# Side-chain replacements in a minibinder against an alphaproteobacterial phosphoesterase

The surface this binder covers is mostly loops, with a few helical residues alongside. It offers exposed backbone, a histidine and a leucine to rest against, and several charged side chains. It belongs to a phosphoesterase or phosphohydrolase from Alphaproteobacteria.

Target sequence: MNIFVTADTHFNHAGVLAMCGRPFADVAEHNEFLVQAWNATVGPRDEVWHLGDFALGGTADELGQIFRRLRGRKILVRGNHDRTKTTALGWHSVHDLARPKLGGSRWVFCHYPMRAWAGAFRGAKHCFGHTHGLLPDTAQSCDVGVDRWGYRPASLEEIRERMAATPDVPEELRLGRAMEDEGGDD

Starting binder sequence: RKLELTRRMERLKARYQRIMAKAIKKMQKLERSGLEGSAEYERLFEKYDDNNDKVNKTVADWKAEMAK

The two are predicted to dock like this:
Amino acid sequence: MNIFVTADTHFNHAGVLAMCGRPFADVAEHNEFLVQAWNATVGPRDEVWHLGDFALGGTADELGQIFRRLRGRKILVRGNHDRTKTTALGWHSVHDLARPKLGGSRWVFCHYPMRAWAGAFRGAKHCFGHTHGLLPDTAQSCDVGVDRWGYRPASLEEIRERMAATPDVPEELRLGRAMEDEGGDD
Amino acid sequence: RKLELTRRMERLKARYQRIMAKAIKKMQKLERSGLEGSAEYERLFEKYDDNNDKVNKTVADWKAEMAK
């Protein structure tokens, strides 16, 4: 059983194509590509955390058809567009903020990028979406939206690797480290 | 005839997209005024959502005609 994280799929959302420069002619092409990319990545017994903004528009039946095609056990962390039509789908659970322990590590999942999170000084890692790649990653926080991941979910291992390759530390850790250096020498 | 259908599709799509852009702009104004969740904000969200569906239907109907 592998664990994946994703966000900002925006199924059926015609406006996201222009807004984010997604290279698809229409929502039908966009939706199909995202379903195929998800299913090429996620196995039927894997787990996926979706950090919000799943879809916009369409009927409950249309969204249900897309949802049922997506492999894995699906957990939602809500974004601002995730209204009743989305939250009522067959999610294993629905959250506004989640702090799971996965793969031996502590994580903080929220649709919105956070400046500080519980356990950051103890190595807890933060995944977010919302800004479609506008806000940069740090060594402990990562945009997991599809715009940053080839329109597919990312594994925990891939997310850790991207963070490890990112030299900038979160603001709270940088400021806390600077305070320790000053106090530790004096 | 197919050219006329394409031009009609493009006009409708552009109209609906313009309505969506105006709705977003108004919603952002309400957010800055602390009125996110107000009745007017919810009306604008529904308008955005409805017009997104109209864009998708317009393109889908056009594709169905082109496939004949």

The 68-residue binder meets the target through its second helix. All structures and binding outcomes here are computed, not measured. Each candidate is made from the incumbent, the best design so far, and compared with it. Replacements are always in the binder, and residues with three-letter names are the target's unless marked otherwise.

1. Consider isoleucine 24 to alanine, at a first-helix position with no lasting target contact. Does it raise, lower or preserve binding? It raises predicted binding greatly, and this candidate becomes the incumbent. Alanine makes no lasting contact either, so the interface does not explain the gain.

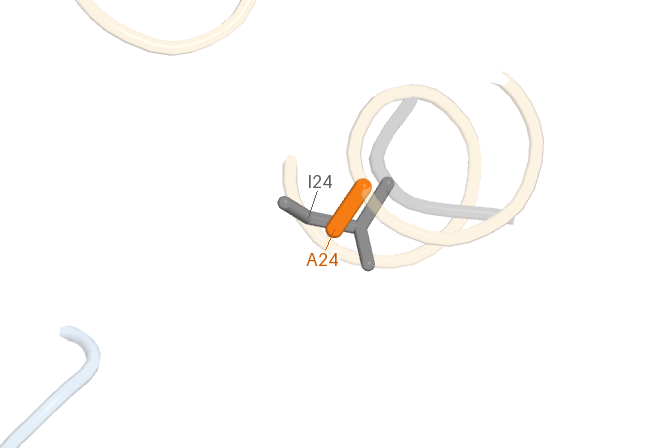
Isoleucine 24 to alanine, with no target residue near enough to draw; close-ups show old side chains in gray, new ones in orange and target residues in blue. In every panel, a dashed line is a polar contact in that particular model; only those that persist from model to model count as bonds in the text.

2. Tyrosine 48 hydrogen-bonds to His13 and rests against both His13 and Leu56. Does tyrosine 48 to threonine improve binding, or is it a liability? It is predicted to be a serious liability. Threonine only grazes Leu56, and binder Phe45 loses its own contact there. The short side chain probably cannot reach His13.

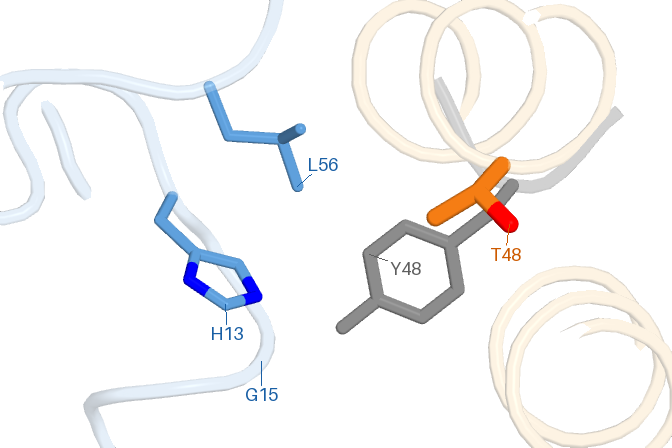
Tyrosine 48 to threonine, beside target His13, Gly15 and Leu56.

3. Aspartate 49 hydrogen-bonds to the Gly57 backbone. Would you expect aspartate 49 to glutamate to improve, impair or maintain binding? Modelled binding improves, and the replacement is carried forward. Glutamate keeps the bond, lies against Gly57 and adds a salt bridge to Lys85, while binder Asp53 also settles against Gly57. The extra methylene probably brings the negative charge within reach of the lysine.

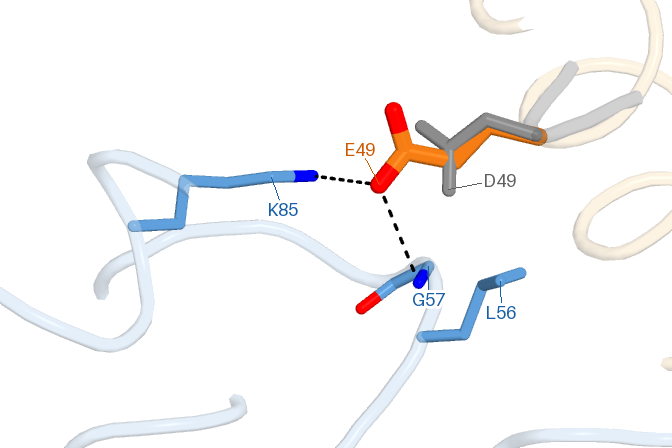
Aspartate 49 to glutamate, with target Leu56, Gly57 and Lys85.

4. What's the likely effect of serine 33 to lysine, at a first-helix site that does not steadily touch the target? Likely a large loss in binding. The candidate cannot be placed reliably on the target, leaving no contacts to explain why.

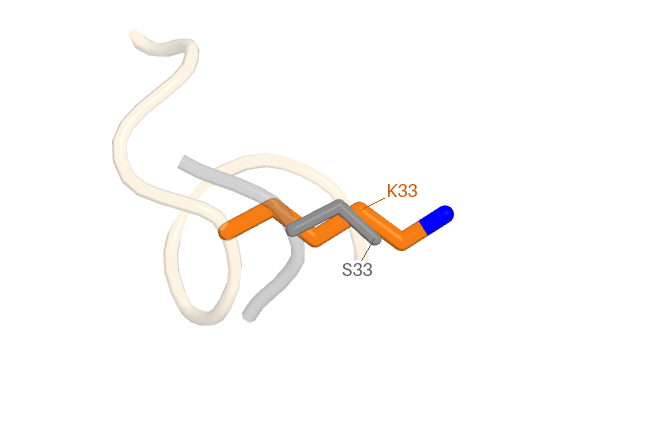
Serine 33 to lysine, overlaid on the incumbent's pose, with no target residue near enough to draw.

5. What happens if we combine glutamate 42 to aspartate, aspartate 53 to glutamate, valine 59 to leucine and lysine 63 to glutamate? The originals, in order, pair with Arg83, contact Gly57 and Gly58, lean on Asp26 and form a salt bridge with Asp26. Predicted binding gets much weaker, with no dependable binding arrangement. Repulsion between binder Glu63 and target Asp26 is plausible, but this candidate does not isolate it.

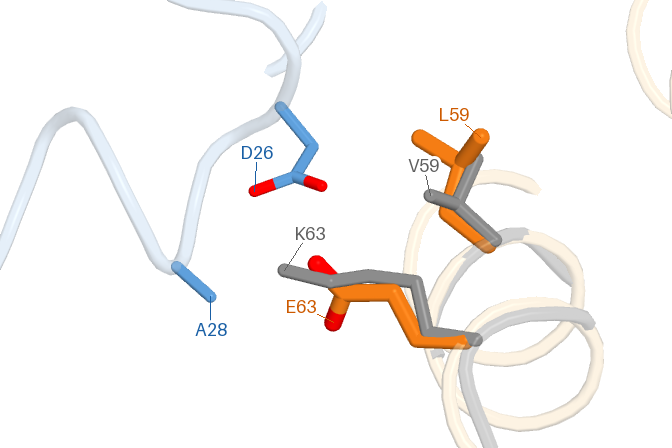
Valine 59 to leucine and lysine 63 to glutamate, overlaid on the incumbent's pose near target Asp26 and Ala28.

6. Consider asparagine 56 to serine, where the asparagine hydrogen-bonds to the Asn12 backbone and touches Val27. Does binding rise, fall or hold? It falls steeply in the prediction, and the binder's placement becomes uncertain. Serine may be too short to make both contacts.

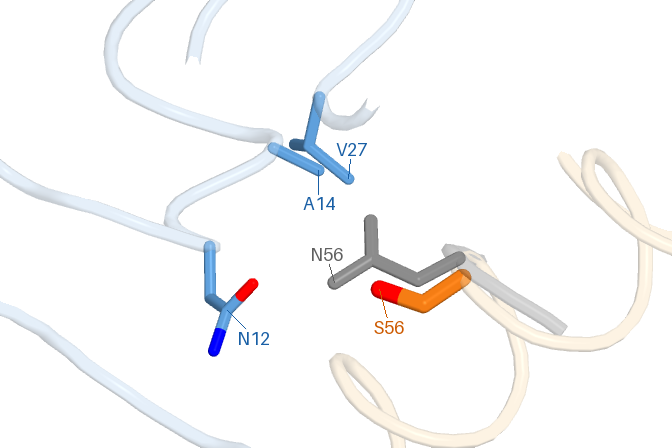
Asparagine 56 to serine, overlaid on the incumbent's pose near target Asn12, Ala14 and Val27.

7. Does tyrosine 48 to phenylalanine, which removes the hydroxyl from the ring lying against His13 and Leu56, help or hurt? It hurts computed binding badly. The ring still meets Leu56 but no longer bonds to or rests on His13, and binder Asn52 loses its His13 contact too. The hydroxyl appears to hold this part of the interface together.

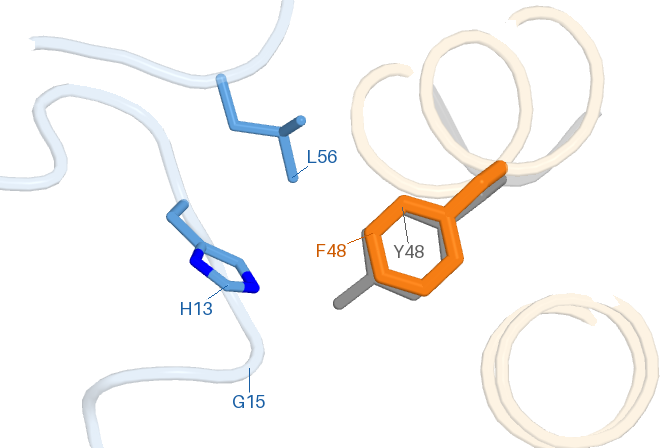
Tyrosine 48 to phenylalanine, beside target His13, Gly15 and Leu56.

8. Phenylalanine 45 lies against Leu56 and Arg83. What's the likely effect of phenylalanine 45 to glutamine? Likely a loss in binding. Glutamine merely brushes His81. Arg83 switches its salt bridge from binder Glu42 to binder Glu49, which gives up its hydrogen bond to Gly57. The ring probably supplies a broad nonpolar face that also helps position the arginine.

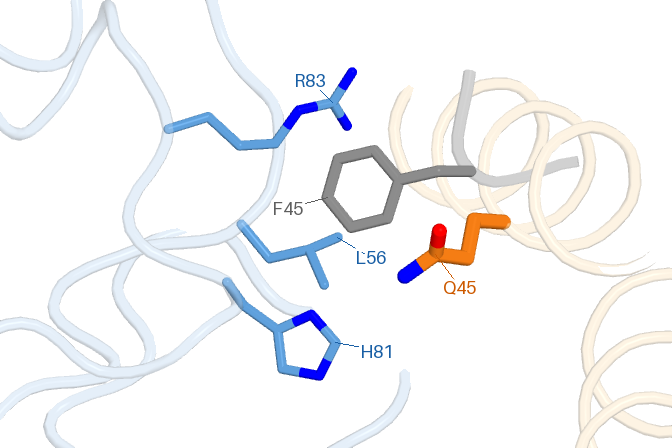
Phenylalanine 45 to glutamine, with target Leu56, His81 and Arg83.

9. Glutamate 42 forms a salt bridge with Arg83. What happens if we go with glutamate 42 to aspartate alone? Nothing really: predicted binding is roughly unchanged, and the incumbent stays. Aspartate makes the same bridge, suggesting that the flexible arginine accommodates either length of acid.

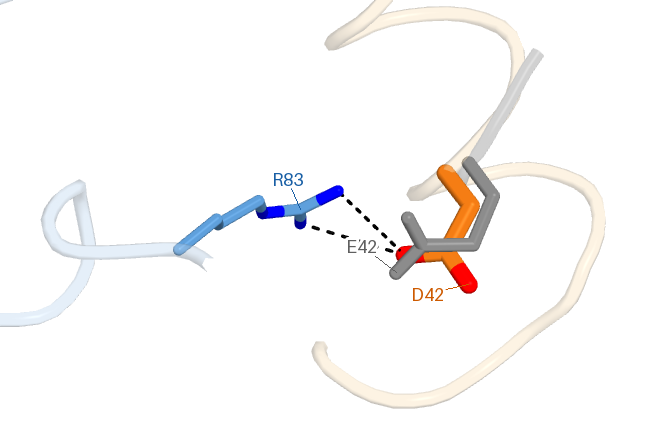
Glutamate 42 to aspartate, beside target Arg83.

10. Consider phenylalanine 45 to methionine, glutamate 49 to aspartate, valine 59 to methionine and lysine 63 to histidine. The first original touches Leu56 and Arg83, the second Gly57 and Lys85, and the other two Asp26. What becomes of binding? It is predicted to weaken greatly. Binder Met59 and His63 still reach Asp26, the latter by a hydrogen bond, but binder Met45 only skims His81 and Arg83. Binder Asp49 leaves Gly57 and Lys85 to pair with Arg83 in place of binder Glu42, and binder Asp53 comes off Gly57. This rearrangement may explain the loss, though no single replacement can be blamed.

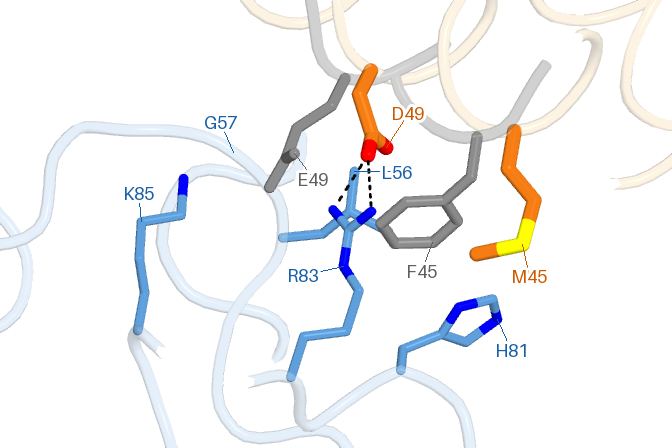
Glutamate 49 to aspartate and phenylalanine 45 to methionine, with target Leu56, Gly57, His81, Arg83 and Lys85.

11. Consider tyrosine 48 to glutamate, at the position contacting His13 and Leu56. Does it raise, lower or preserve binding? It lowers modelled binding. Glutamate rests on Leu56 but misses His13, which is the likely cost. The contacts do not clearly explain why it suffers less than phenylalanine.

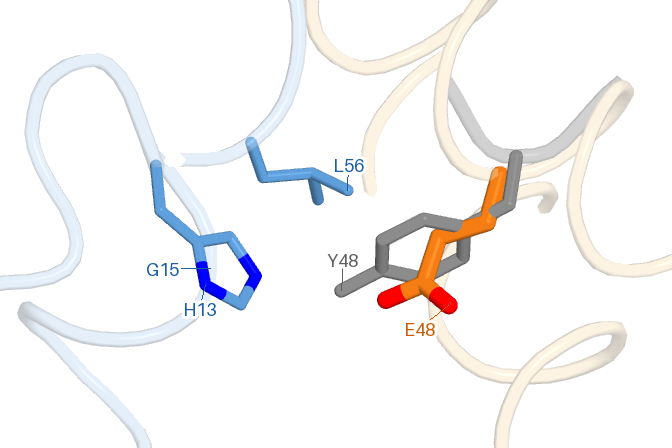
Tyrosine 48 to glutamate, beside target His13, Gly15 and Leu56.

12. Do phenylalanine 45 to leucine, asparagine 52 to aspartate, aspartate 53 to glutamate and valine 55 to methionine together improve binding, or are they a liability? The asparagine hydrogen-bonds to the backbones of Asn12, Ala14 and Leu56, while the other originals cover Leu56, Arg83, Gly57, Gly58 and Ala14. The set is a major predicted liability and yields no trustworthy placement. Aspartate lacks the asparagine's hydrogen-bond donor, one possible cause among several.

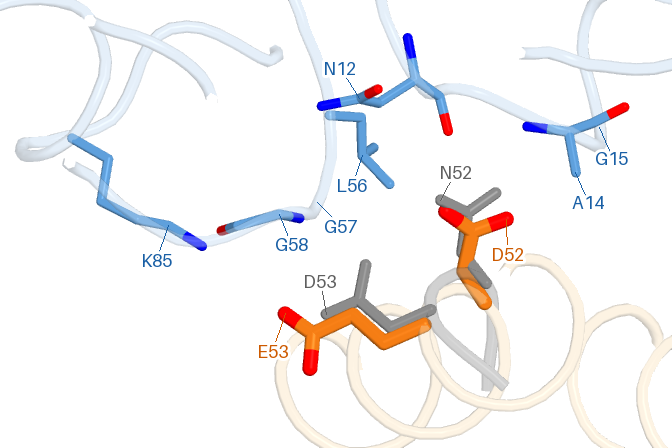
Asparagine 52 to aspartate and aspartate 53 to glutamate, overlaid on the incumbent's pose near target Asn12, Ala14, Leu56, Gly57 and Gly58.

13. How would you rate glutamate 49 to leucine, asparagine 52 to glutamine, aspartate 53 to glutamine and lysine 63 to alanine together? Between them, the originals form salt bridges to Lys85 and Asp26 and bond to the backbone at Asn12, Ala14 and Leu56 through Gly58. The combination likely impairs binding severely. No reliable complex emerges. Removing two charged partners and lengthening two backbone-binding side chains could each contribute.

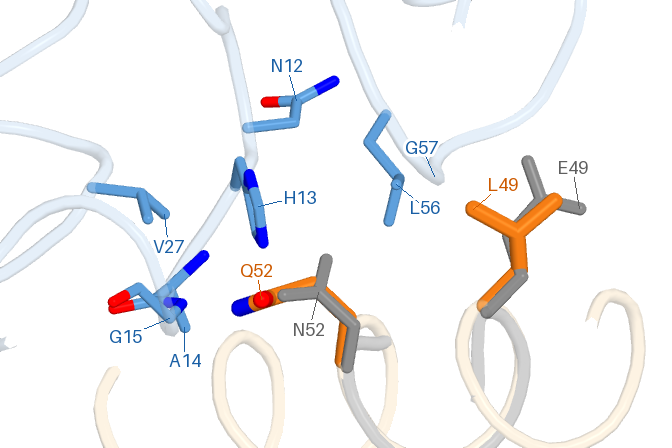
Asparagine 52 to glutamine and glutamate 49 to leucine, overlaid on the incumbent's pose near target Asn12, His13, Ala14, Leu56 and Gly57.

14. What's the likely effect of phenylalanine 45 to isoleucine, where the ring meets Leu56 and Arg83? A loss in binding is predicted. Isoleucine makes only glancing contact with Arg83. Binder Glu49 and Asn52 lose their hydrogen bonds to target Gly57 and Leu56, respectively, and binder Asp53 slips off Gly57. Hydrophobicity alone seems insufficient without the ring's reach and flat shape.

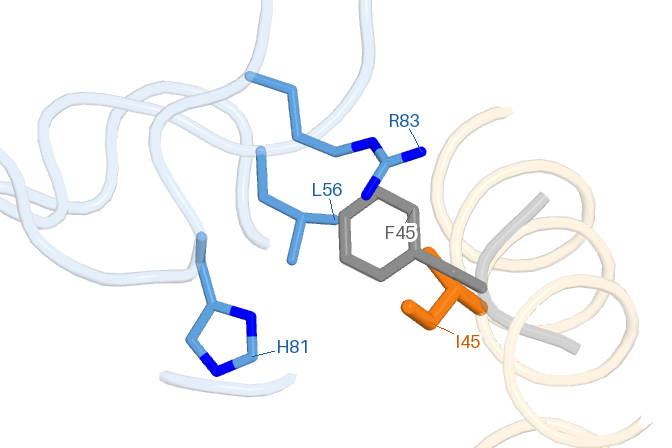
Phenylalanine 45 to isoleucine, with target Leu56, His81 and Arg83.

15. Asparagine 52 sits against His13 and Leu56 while bonding to the Asn12, Ala14 and Leu56 backbones. What happens if we go with asparagine 52 to methionine? Computed binding gets far weaker, and the binder has no well-defined position. Methionine has no amide to donate and accept hydrogen bonds, so it probably cannot link these two stretches of the target.

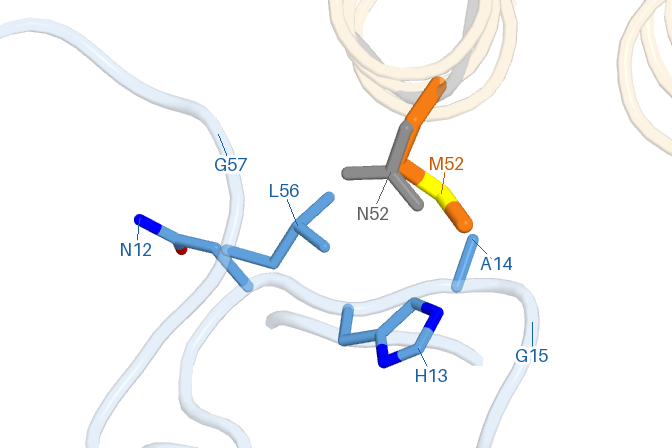
Asparagine 52 to methionine, overlaid on the incumbent's pose near target Asn12, His13, Ala14 and Leu56.

16. Consider arginine 1 to serine, leucine 3 to alanine, glutamine 17 to leucine and aspartate 53 to asparagine. Of the originals, only the aspartate steadily contacts the target, touching Gly57 and bonding to the Gly58 backbone. Does binding rise, fall or hold? It is predicted to rise, and all four replacements enter the incumbent. Binder Asn53 keeps the Gly58 bond without the Gly57 contact, binder Leu17 brushes Gly15 from the first helix, and the other two remain unengaged. These small shifts do not explain the gain or show which replacement is responsible.

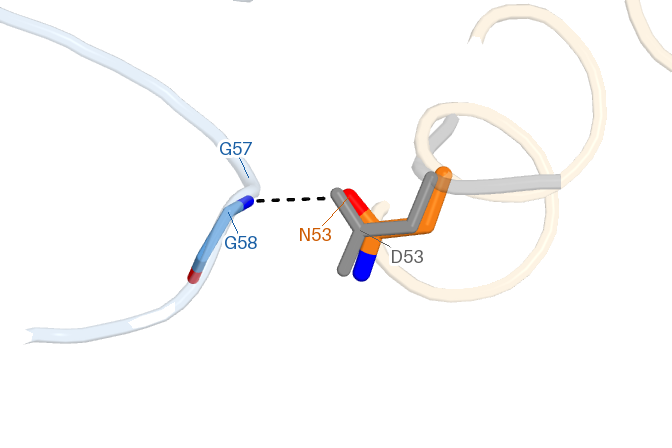
Aspartate 53 to asparagine, beside target Gly57 and Gly58.

17. Do glutamate 10 to leucine, arginine 15 to methionine, methionine 27 to arginine and tyrosine 48 to aspartate help or hurt? Only the tyrosine has lasting contacts, with His13 and Leu56. Together they hurt predicted binding greatly. Binder Asp48 scarcely reaches Leu56, binder Arg27 grazes His81, and binder Glu49 shifts from Gly57 to Leu56. Losing the tyrosine is a likely cause given its single replacements, though the first-helix changes may contribute.

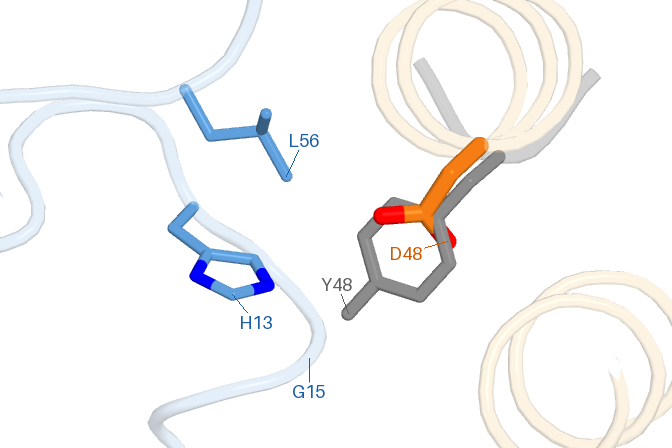
Tyrosine 48 to aspartate, beside target His13, Gly15 and Leu56.

18. Glutamate 46 lies on the second helix without a steady target partner. Would you expect glutamate 46 to lysine to improve, impair or maintain binding? It likely maintains it, and the incumbent stays. Lysine finds no partner either, which is probably why the charge reversal matters little.

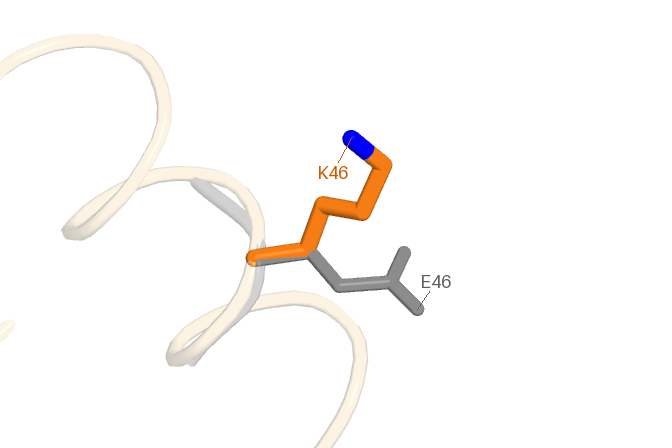
Glutamate 46 to lysine, with no target residue near enough to draw.

The best design overall is candidate 16, which has a confidently modelled interface and is predicted to bind far better than the start. It carries arginine 1 to serine, leucine 3 to alanine, glutamine 17 to leucine, isoleucine 24 to alanine, aspartate 49 to glutamate and aspartate 53 to asparagine.

Final binder sequence: SKAELTRRMERLKARYLRIMAKAAKKMQKLERSGLEGSAEYERLFEKYEDNNNKVNKTVADWKAEMAK

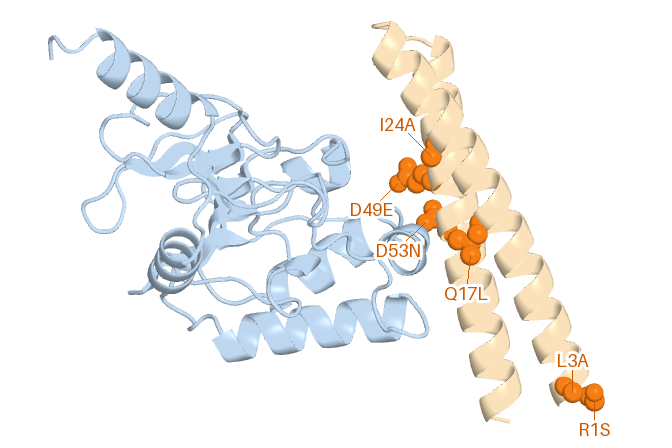
The whole final complex, with the target in pale blue, the binder in pale orange and side chains that differ from the start as orange spheres.

What does this target want from a binder? The predictions favor a helical face built around two aromatic rings and two asparagines. Binder Phe45 covers target Leu56 and Arg83, and binder Tyr48 rests on Leu56 and His13 while offering the histidine its hydroxyl. Binder Asn52 bonds to the backbones of Asn12, Ala14 and Leu56, and binder Asn56 bonds to that of Asn12.

Around this core, they favor glutamate at binder position 49 to reach Lys85, and either acid at 42 for Arg83. The best design also has asparagine at 53 for Gly58, valines at 55 and 59 against Ala14 and Asp26, and lysine at 63 for Asp26, though none of these is tested alone. The predictions argue against giving up either ring, the tyrosine hydroxyl or either core asparagine. Positions away from the interface matter too: alanine is strongly favored over isoleucine at binder position 24, and serine over lysine at 33.